# Side-chain changes in a nanobody against a DUF559 domain-containing protein

Target, a DUF559 domain-containing protein from Alphaproteobacteria: MPIATARTLRKRLTPQEARLWVQLRQLKSRGYHFRRQAPIGRYIVDFVCFGAKIVIEADGGQHGMPDGIAADQQRDAFLRGEGFRVLRFWNSDIDRHFDGVMQTVLDALPPPPVRPD

Starting nanobody: QLQLVESGGGLVQAGGSLRLSCTASGFTDVMGWFRQGPGKEREFVASIPRIGSYTYYADSVKGRFTISRDNAKNTLYLQMNSLKSEDTAVYYCAASNYPFGTRVGEFAYWGKGTRVTVSS

The predicted pose of the binder on its target:
């Protein structure tokens, strides 16, 4: 059921996730292949580049509450244990500071892999 | 537990300069400066990511303040130039495990603050 749930959830991107996706999909030409709402273990992440081991998460602005912080810490600890770097951004920052959000993403990307095959 | 310790506050005349420092006891991702003036809410001043050079500033301080960090020393800096009386506040160092932030609620770790008073 996680695969079906991931595909269903991809039909319901928030405006902030859609804005991010427009930029992230363009990185394919530079060797970074992002997927949307992809399963990793028990979690479905907003965006992942498996080759770069980077997860990107847009957050709906409810963070700052104790339960939300603890749940994010558990999720992020699992993802980091699987070798991913997690870049989490508030929706309000995506709306108001998008250039800074995208530059943070770009600065976090490793050099793209070069494969002869 | 992560600790943040500010220093460098004091009394300065309008038009003058001060440099604030903040030392973190461990790993931090985004770091930033906030301030709280008399009778006001804590407001964003500037933030800087751990990786990269993209810095962000509140409109009220752009061109006058410069945020920087030295990751090897776990130290955050704020160079404050052309100080105005409205810059008078307690300045707080803040840190997060997130790579970006501009709001109080986005930062989990806080220093006790250092007072800056700008006299006319």
């Amino acid at each position: 059921m996680p695969i079906a749930t991931a595909r269903t959830l991809r039909k319901r991107l928030t405006p902030q996730e859609a804005r991010l996706w427009v930029q992230l999909r363009q990185l394919k030409s530079r060797g970074y292949h992002f997927r949307r709402q992809a399963p990793i273990g028990r979690y479905i992440v907003d965006f992942v580049c498996f080759g770069a081991k980077i997860v990107i998460e847009a957050d709906g602005g409810q963070h700052g509450m104790p339960d939300g912080i603890a749940a994010d810490q558990q999720r992020d600890a699992f993802l980091r244990g699987e070798g991913f770097r997690v870049l989490r951004f508030w929706n309000s920052d995506i709306d108001r500071h998008f250039d800074g959000v995208m530059q943070t993403v770009l600065d976090a990307l490793p050099p793209p892999p070069v494969r002869p095959d | 537990q992560l600790q943040l310790v500010e220093s460098g506050g004091g009394l300065v005349q309008a038009g003058g300069s001060l440099r604030l420092s903040c030392t973190a006891s461990g790993f931090t991702d985004v770091m930033g400066w906030f301030r709280q003036g008399p009778g006001k809410e804590r407001e964003f001043v500037a933030s800087i990511p751990r990786i990269g050079s993209y810095t962000y500033y509140a409109d009220s301080v752009k061109g006058r303040f410069t945020i920087s960090r030295d990751n090897a020393k776990n130290t955050l800096y704020l160079q404050m130039n052309s100080l105005k009386s409205e810059d008078t506040a307690v300045y707080y160092c803040a840190a997060s495990n997130y790579p970006f932030g501009t709001r109080v609620g986005e930062f989990a770790y806080w220093g006790k603050g250092t007072r800056v008073t700008v006299s006319s």

Nothing here has been made or assayed, so the structures and the effects on binding are all predictions. Residues are numbered sequentially along each chain, without an antibody scheme.

The site combines strand residues around target R85 to W90 with a helical surface from S92 to D107 and a second helix bearing D72. The nanobody's CDR3 loop lays Y98, P99 and F100 across the target's W90, F89 and their neighbours, while its CDR2 loop sets Y54 and Y56 against the helical surface. This starting design is our first lead.

## Y54->Q

Binder Y54->Q is expected to reduce affinity. The tyrosine lies against target G100 and Q103, where glycine's lack of a side chain leaves room for a ring to approach the helix. Glutamine probably cannot cover that patch as well, and the mutant has no reliable docked position.

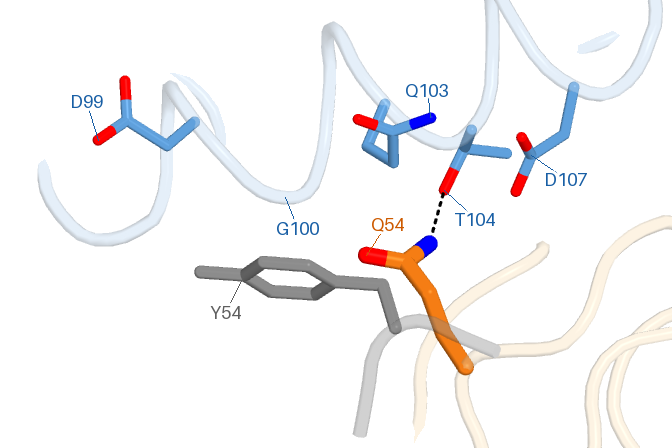
Y54->Q near target G100 and Q103, with the old side chain gray, the new one orange and target residues blue. Dashes in these pictures mark polar contacts in a single prediction; some don't hold up in repeat predictions, and the text doesn't count them.

## Y54->L

With Y54->L, predicted affinity is lower, and the binder's placement becomes uncertain. Leucine is hydrophobic, but branched where tyrosine is flat, which suggests that greasiness alone does not satisfy the surface at target G100 and Q103.

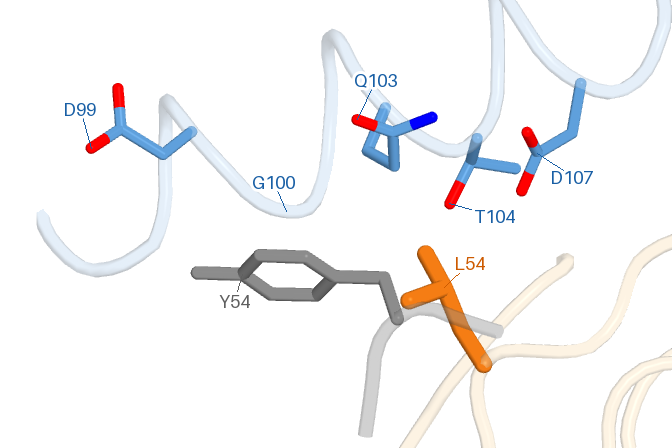
Y54->L beside target D99, G100 and Q103.

## G52->M

The modelled interaction gets weaker with G52->M. This CDR2 glycine only grazes target D107, and the methionine mutant finds no convincing pose. There may be too little room for a side chain, or the loop may need backbone angles that favor glycine.

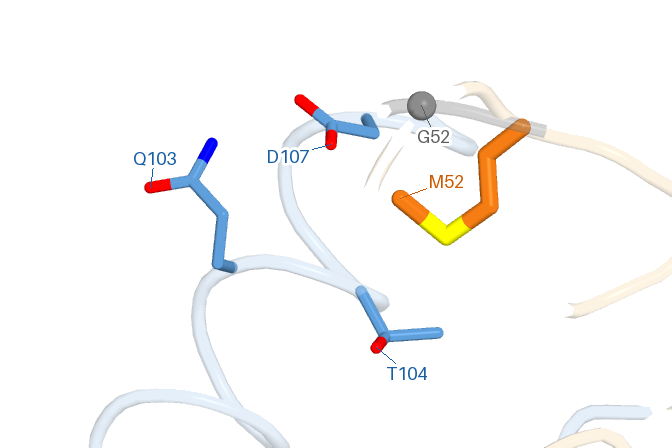
G52->M with target Q103, T104 and D107.

## T102->Y

In CDR3, T102->Y lowers predicted affinity. The threonine hydrogen-bonds to target H97. Tyrosine also has a hydroxyl, but holds it much farther from the backbone and would probably overshoot, although the mutant's model is too uncertain to show this.

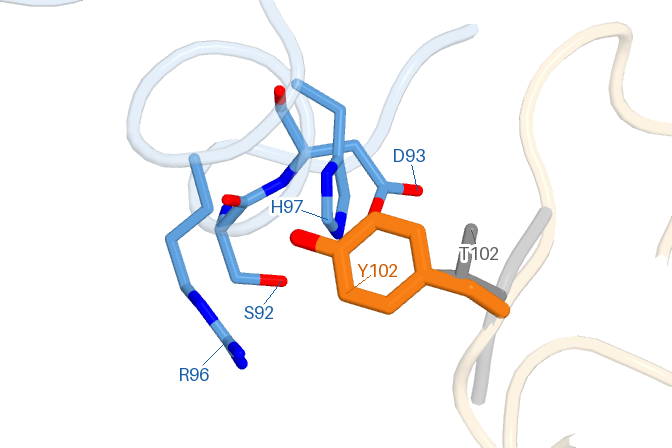
T102->Y laid onto the lead's pose, near target D93, R96 and H97.

## G105->H

G105->H leaves predicted affinity about the same. The CDR3 glycine skims target G64, and histidine finds no lasting partner. Binder Y54 picks up a contact with target D99, to no net benefit, so the starting design remains the current lead.

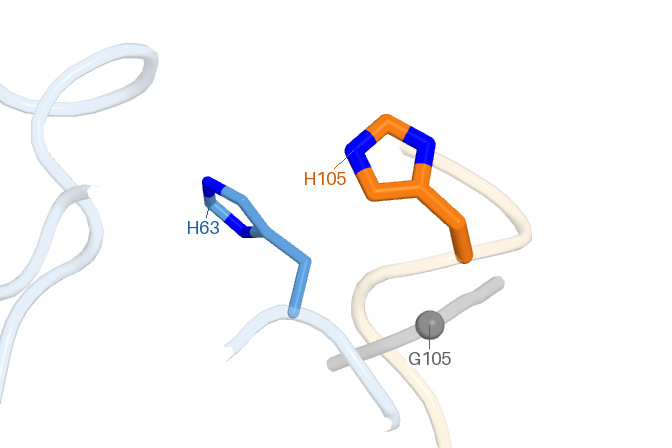
G105->H beside target H63.

## Y54->R

Predicted affinity falls with Y54->R. One might imagine arginine reaching target D99 or D107, but no dependable pose supports such a pairing. Taken with glutamine and leucine, this points to the tyrosine's fit over target G100 and Q103 as the useful feature.

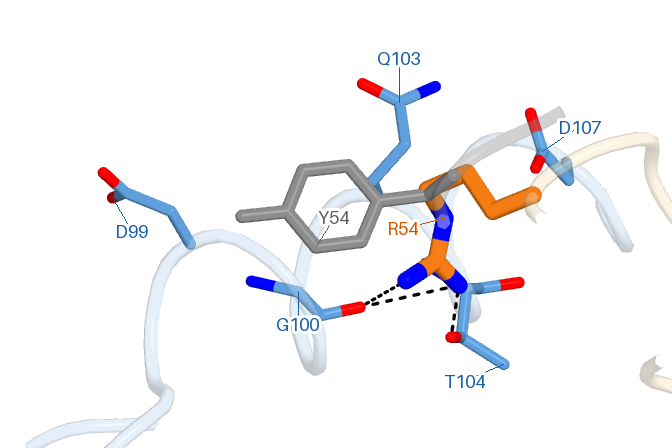
Y54->R among target D99, G100, Q103 and D107.

## E106->Y

E106->Y is expected to reduce affinity. The CDR3 glutamate rests on target W90 while sitting close to the like charge of D93. Tyrosine removes that repulsion, yet the complex is no longer well defined. Perhaps the ring is too bulky for the space beside W90.

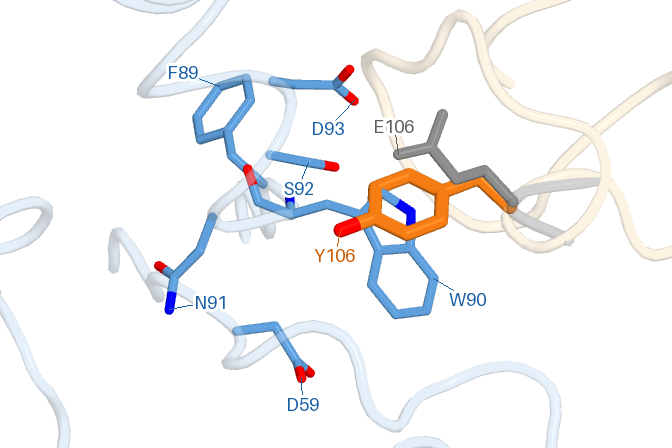
E106->Y superposed on the lead's pose, with target W90, S92 and D93.

## Y98->D

Y98->D weakens the modelled interaction, leaving no trustworthy pose. The binder's tyrosine does two jobs, packing against target R88 and W90 and hydrogen-bonding to D72. Aspartate is probably too short for either, and it would bring negative charge toward target D59 and D72.

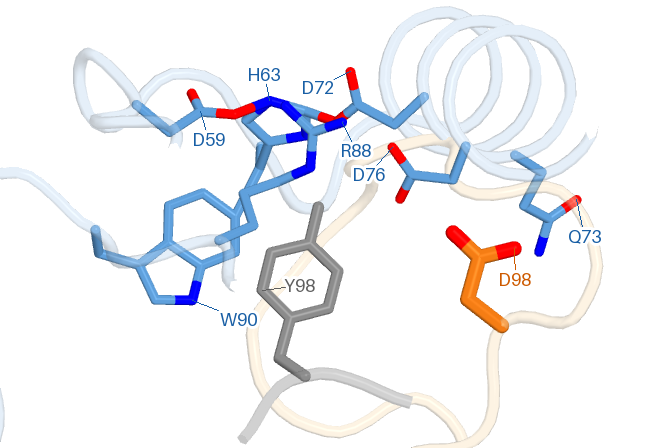
Y98->D laid onto the lead's pose, among target D59, D72, R88 and W90.

## F100->R

Predicted affinity is lower for F100->R. The binder's phenylalanine nestles among target F89, D93, H97 and G100, where strand meets helix. The mutant cannot be placed with confidence, plausibly because burying a charge there costs more than pairing with D93 could repay.

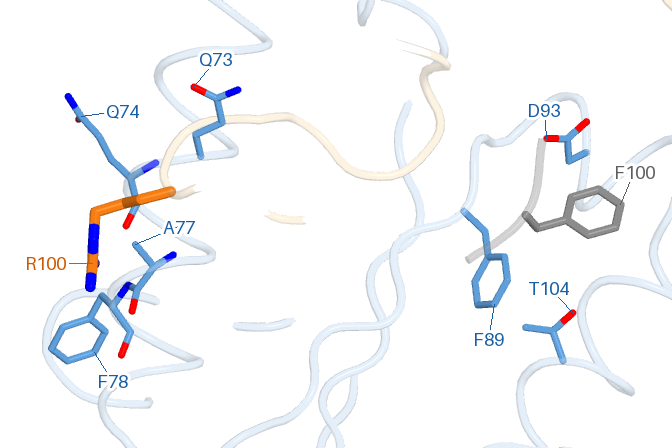
F100->R overlaid on the lead's pose, with target residues including F89, D93 and T104.

## Y98->H

The modelled interaction also weakens with Y98->H, and the docking is unresolved. Histidine keeps an aromatic ring, but a smaller, more polar one that probably cannot both cover target R88 and W90 and reach D72. The current lead is still the starting design.

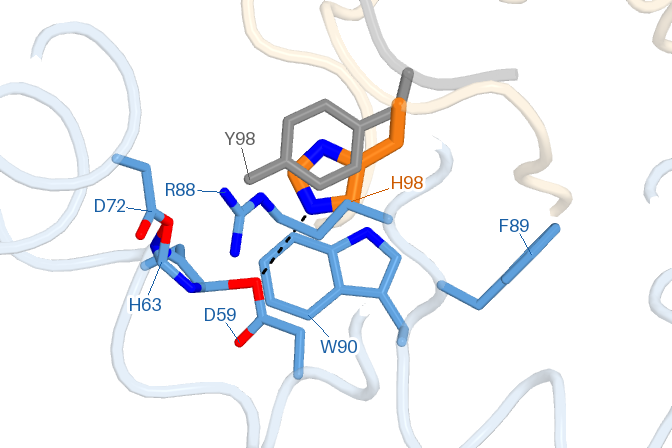
Y98->H with target D59, D72, R88 and W90.

## S53->G

S53->G is expected to enhance affinity. The CDR2 serine makes only glancing contact with target D107, whereas glycine hydrogen-bonds to it through the backbone, probably because the loop can bend more freely. Binder Y54 also gains packing on target D99, while binder I51 leaves target R85 and binder Y56 loses its hydrogen bond to H97. This mutant becomes the current lead.

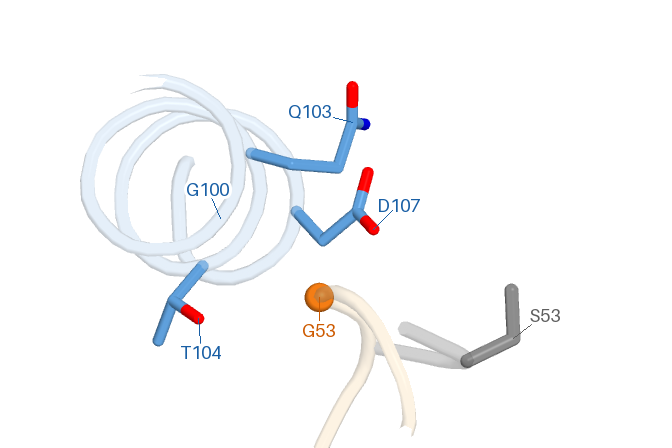
S53->G near target Q103, T104 and D107, with the old binder laid onto the new pose.

## R103->E

Predicted affinity rises with R103->E. The CDR3 arginine hydrogen-bonds to target S92, but holds its positive charge near target R96. Glutamate gives up that bond for a salt bridge with R96, and turning repulsion into attraction is the likely source of the gain. Binder E106 also settles against target H63. The change is carried forward with G53.

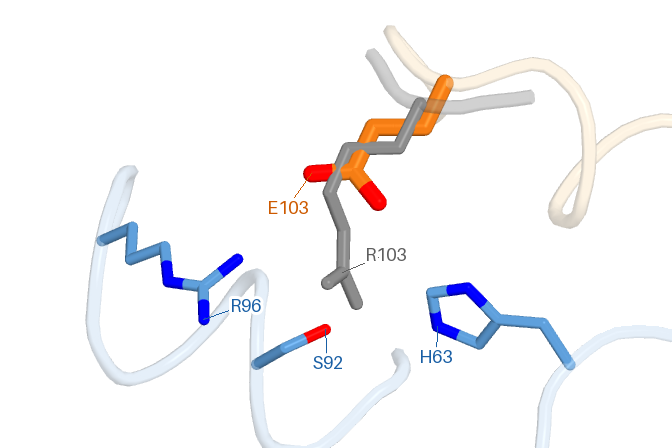
R103->E with target H63, S92 and R96.

## G52->L

G52->L is expected to reduce affinity sharply. The binder's glycine still only brushes target D107, so lost contacts do not explain why the mutant lacks a credible pose. As with methionine, crowding or a strained CDR2 backbone is a reasonable guess, and G52 stays.

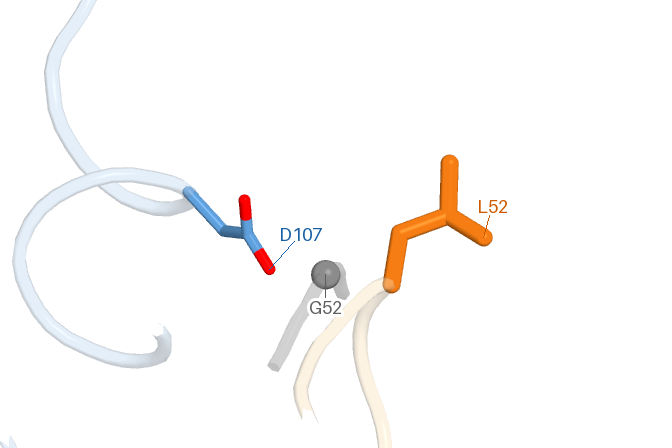
G52->L beside target D107.

## Y98->V

With Y98->V, the modelled interaction gets weaker. In the current lead, the tyrosine hydrogen-bonds to target D59 and lies against R88 and W90. Valine retains only the R88 contact. Every replacement tried here is shorter than tyrosine, consistent with a need for both its ring and its reach, and Y98 is kept.

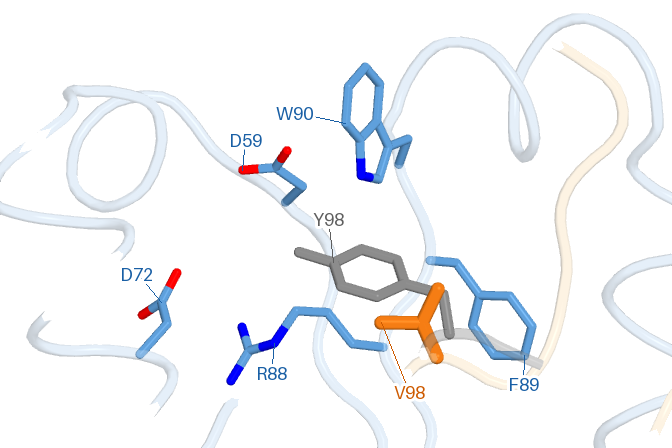
Y98->V among target D59, D72, R88 and W90.

## F100->I

Predicted affinity is higher with F100->I. Isoleucine preserves the packing against target F89, D93 and G100, and exchanges H97 for the nonpolar V101. A compact, branched hydrocarbon seems to suit this recess better than a flat ring or a charged arginine. I100 joins the current lead.

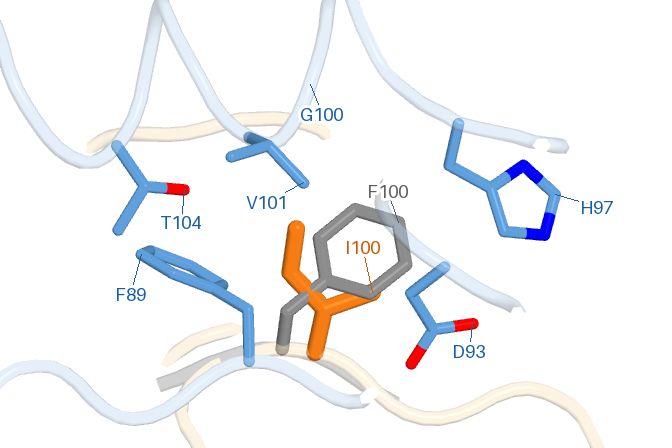
F100->I among target F89, D93, H97, G100 and V101.

## I100->Y

I100->Y makes the modelled interaction much weaker. Isoleucine's fit against target F89, D93, G100 and V101 gives way to an uncertain pose. Since phenylalanine can be accommodated, tyrosine's extra hydroxyl may be the particular problem, adding length and polarity in a tight space. The lead keeps I100.

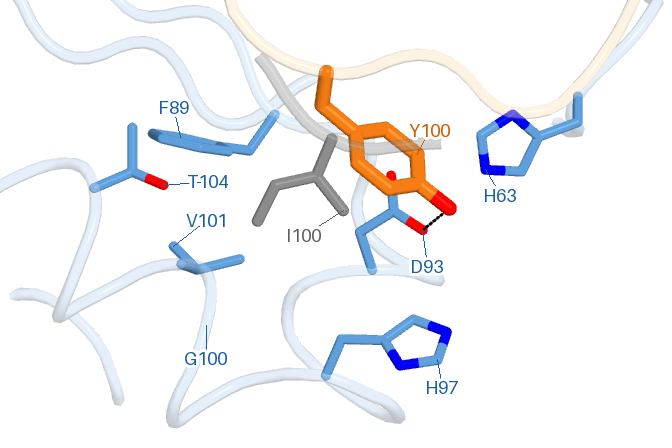
I100->Y with target F89, D93, H97, G100 and V101.

## P99->A

The modelled interaction gets stronger with P99->A. The binder's proline touches target F89 and T104. Alanine keeps the F89 contact and forms a backbone-to-backbone hydrogen bond with target R88, plausibly because it has the amide hydrogen that proline lacks. Binder I100 loses its contact with V101, but binder F27 and A108 now meet target R80 and I69, respectively. This mutant takes over as the current lead.

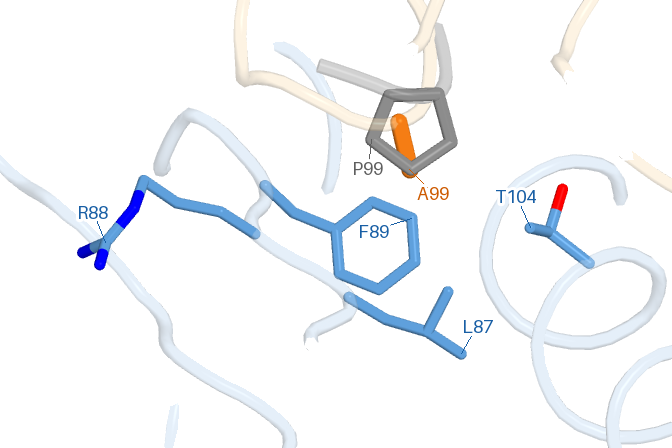
P99->A alongside target L87, R88, F89 and T104.

## G105->R

Predicted affinity is essentially unchanged by G105->R. Arginine leans on target H63, where glycine hardly reaches H63 or G64. As with histidine, the position seems to tolerate bulk without profiting from it, and the change is not kept.

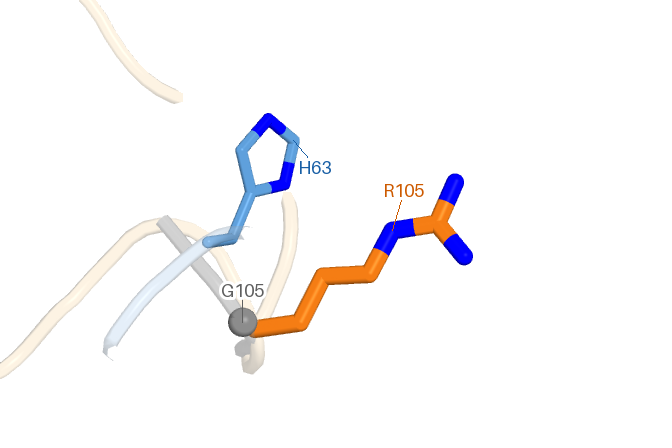
G105->R beside target H63.

## The design with S53->G, P99->A, F100->I and R103->E

The best design of the series has a far higher predicted affinity than the start, and its interface is modelled with confidence.

Its sequence: QLQLVESGGGLVQAGGSLRLSCTASGFTDVMGWFRQGPGKEREFVASIPRIGGYTYYADSVKGRFTISRDNAKNTLYLQMNSLKSEDTAVYYCAASNYAIGTEVGEFAYWGKGTRVTVSS

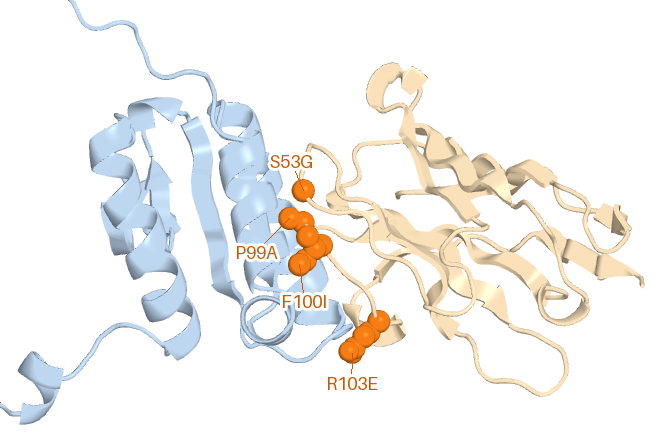
The whole final complex, with the target pale blue, the binder pale orange and side chains that differ from the start as orange spheres.

## What this target wants from a binder

The predictions favor an interface centred on binder positions 98 to 100. Position 98 does best as tyrosine, whose ring lies against target R88, F89 and W90 and which hydrogen-bonds to both D59 and D72 in the final model. Position 99 suits alanine, with a backbone free to pair with the target strand. Position 100 prefers a compact hydrophobe, isoleucine, against target F89 and D93.

Around that centre, the models favor a negative charge at binder 103 opposite target R96, a short polar threonine at 102 for target H97, and glutamate over tyrosine at 106 against target H63 and W90. In CDR2 they favor glycines at 52 and 53, the latter offering its backbone to target D107, and tyrosine at 54 over target D99, G100 and Q103.

They argue against bulky residues at binder 52 or 102, shorter side chains at 98, loss of the ring at 54, arginine or tyrosine at 100, and a positive charge facing target R96. Larger side chains at binder 105 are tolerated, but bring no predicted gain in affinity.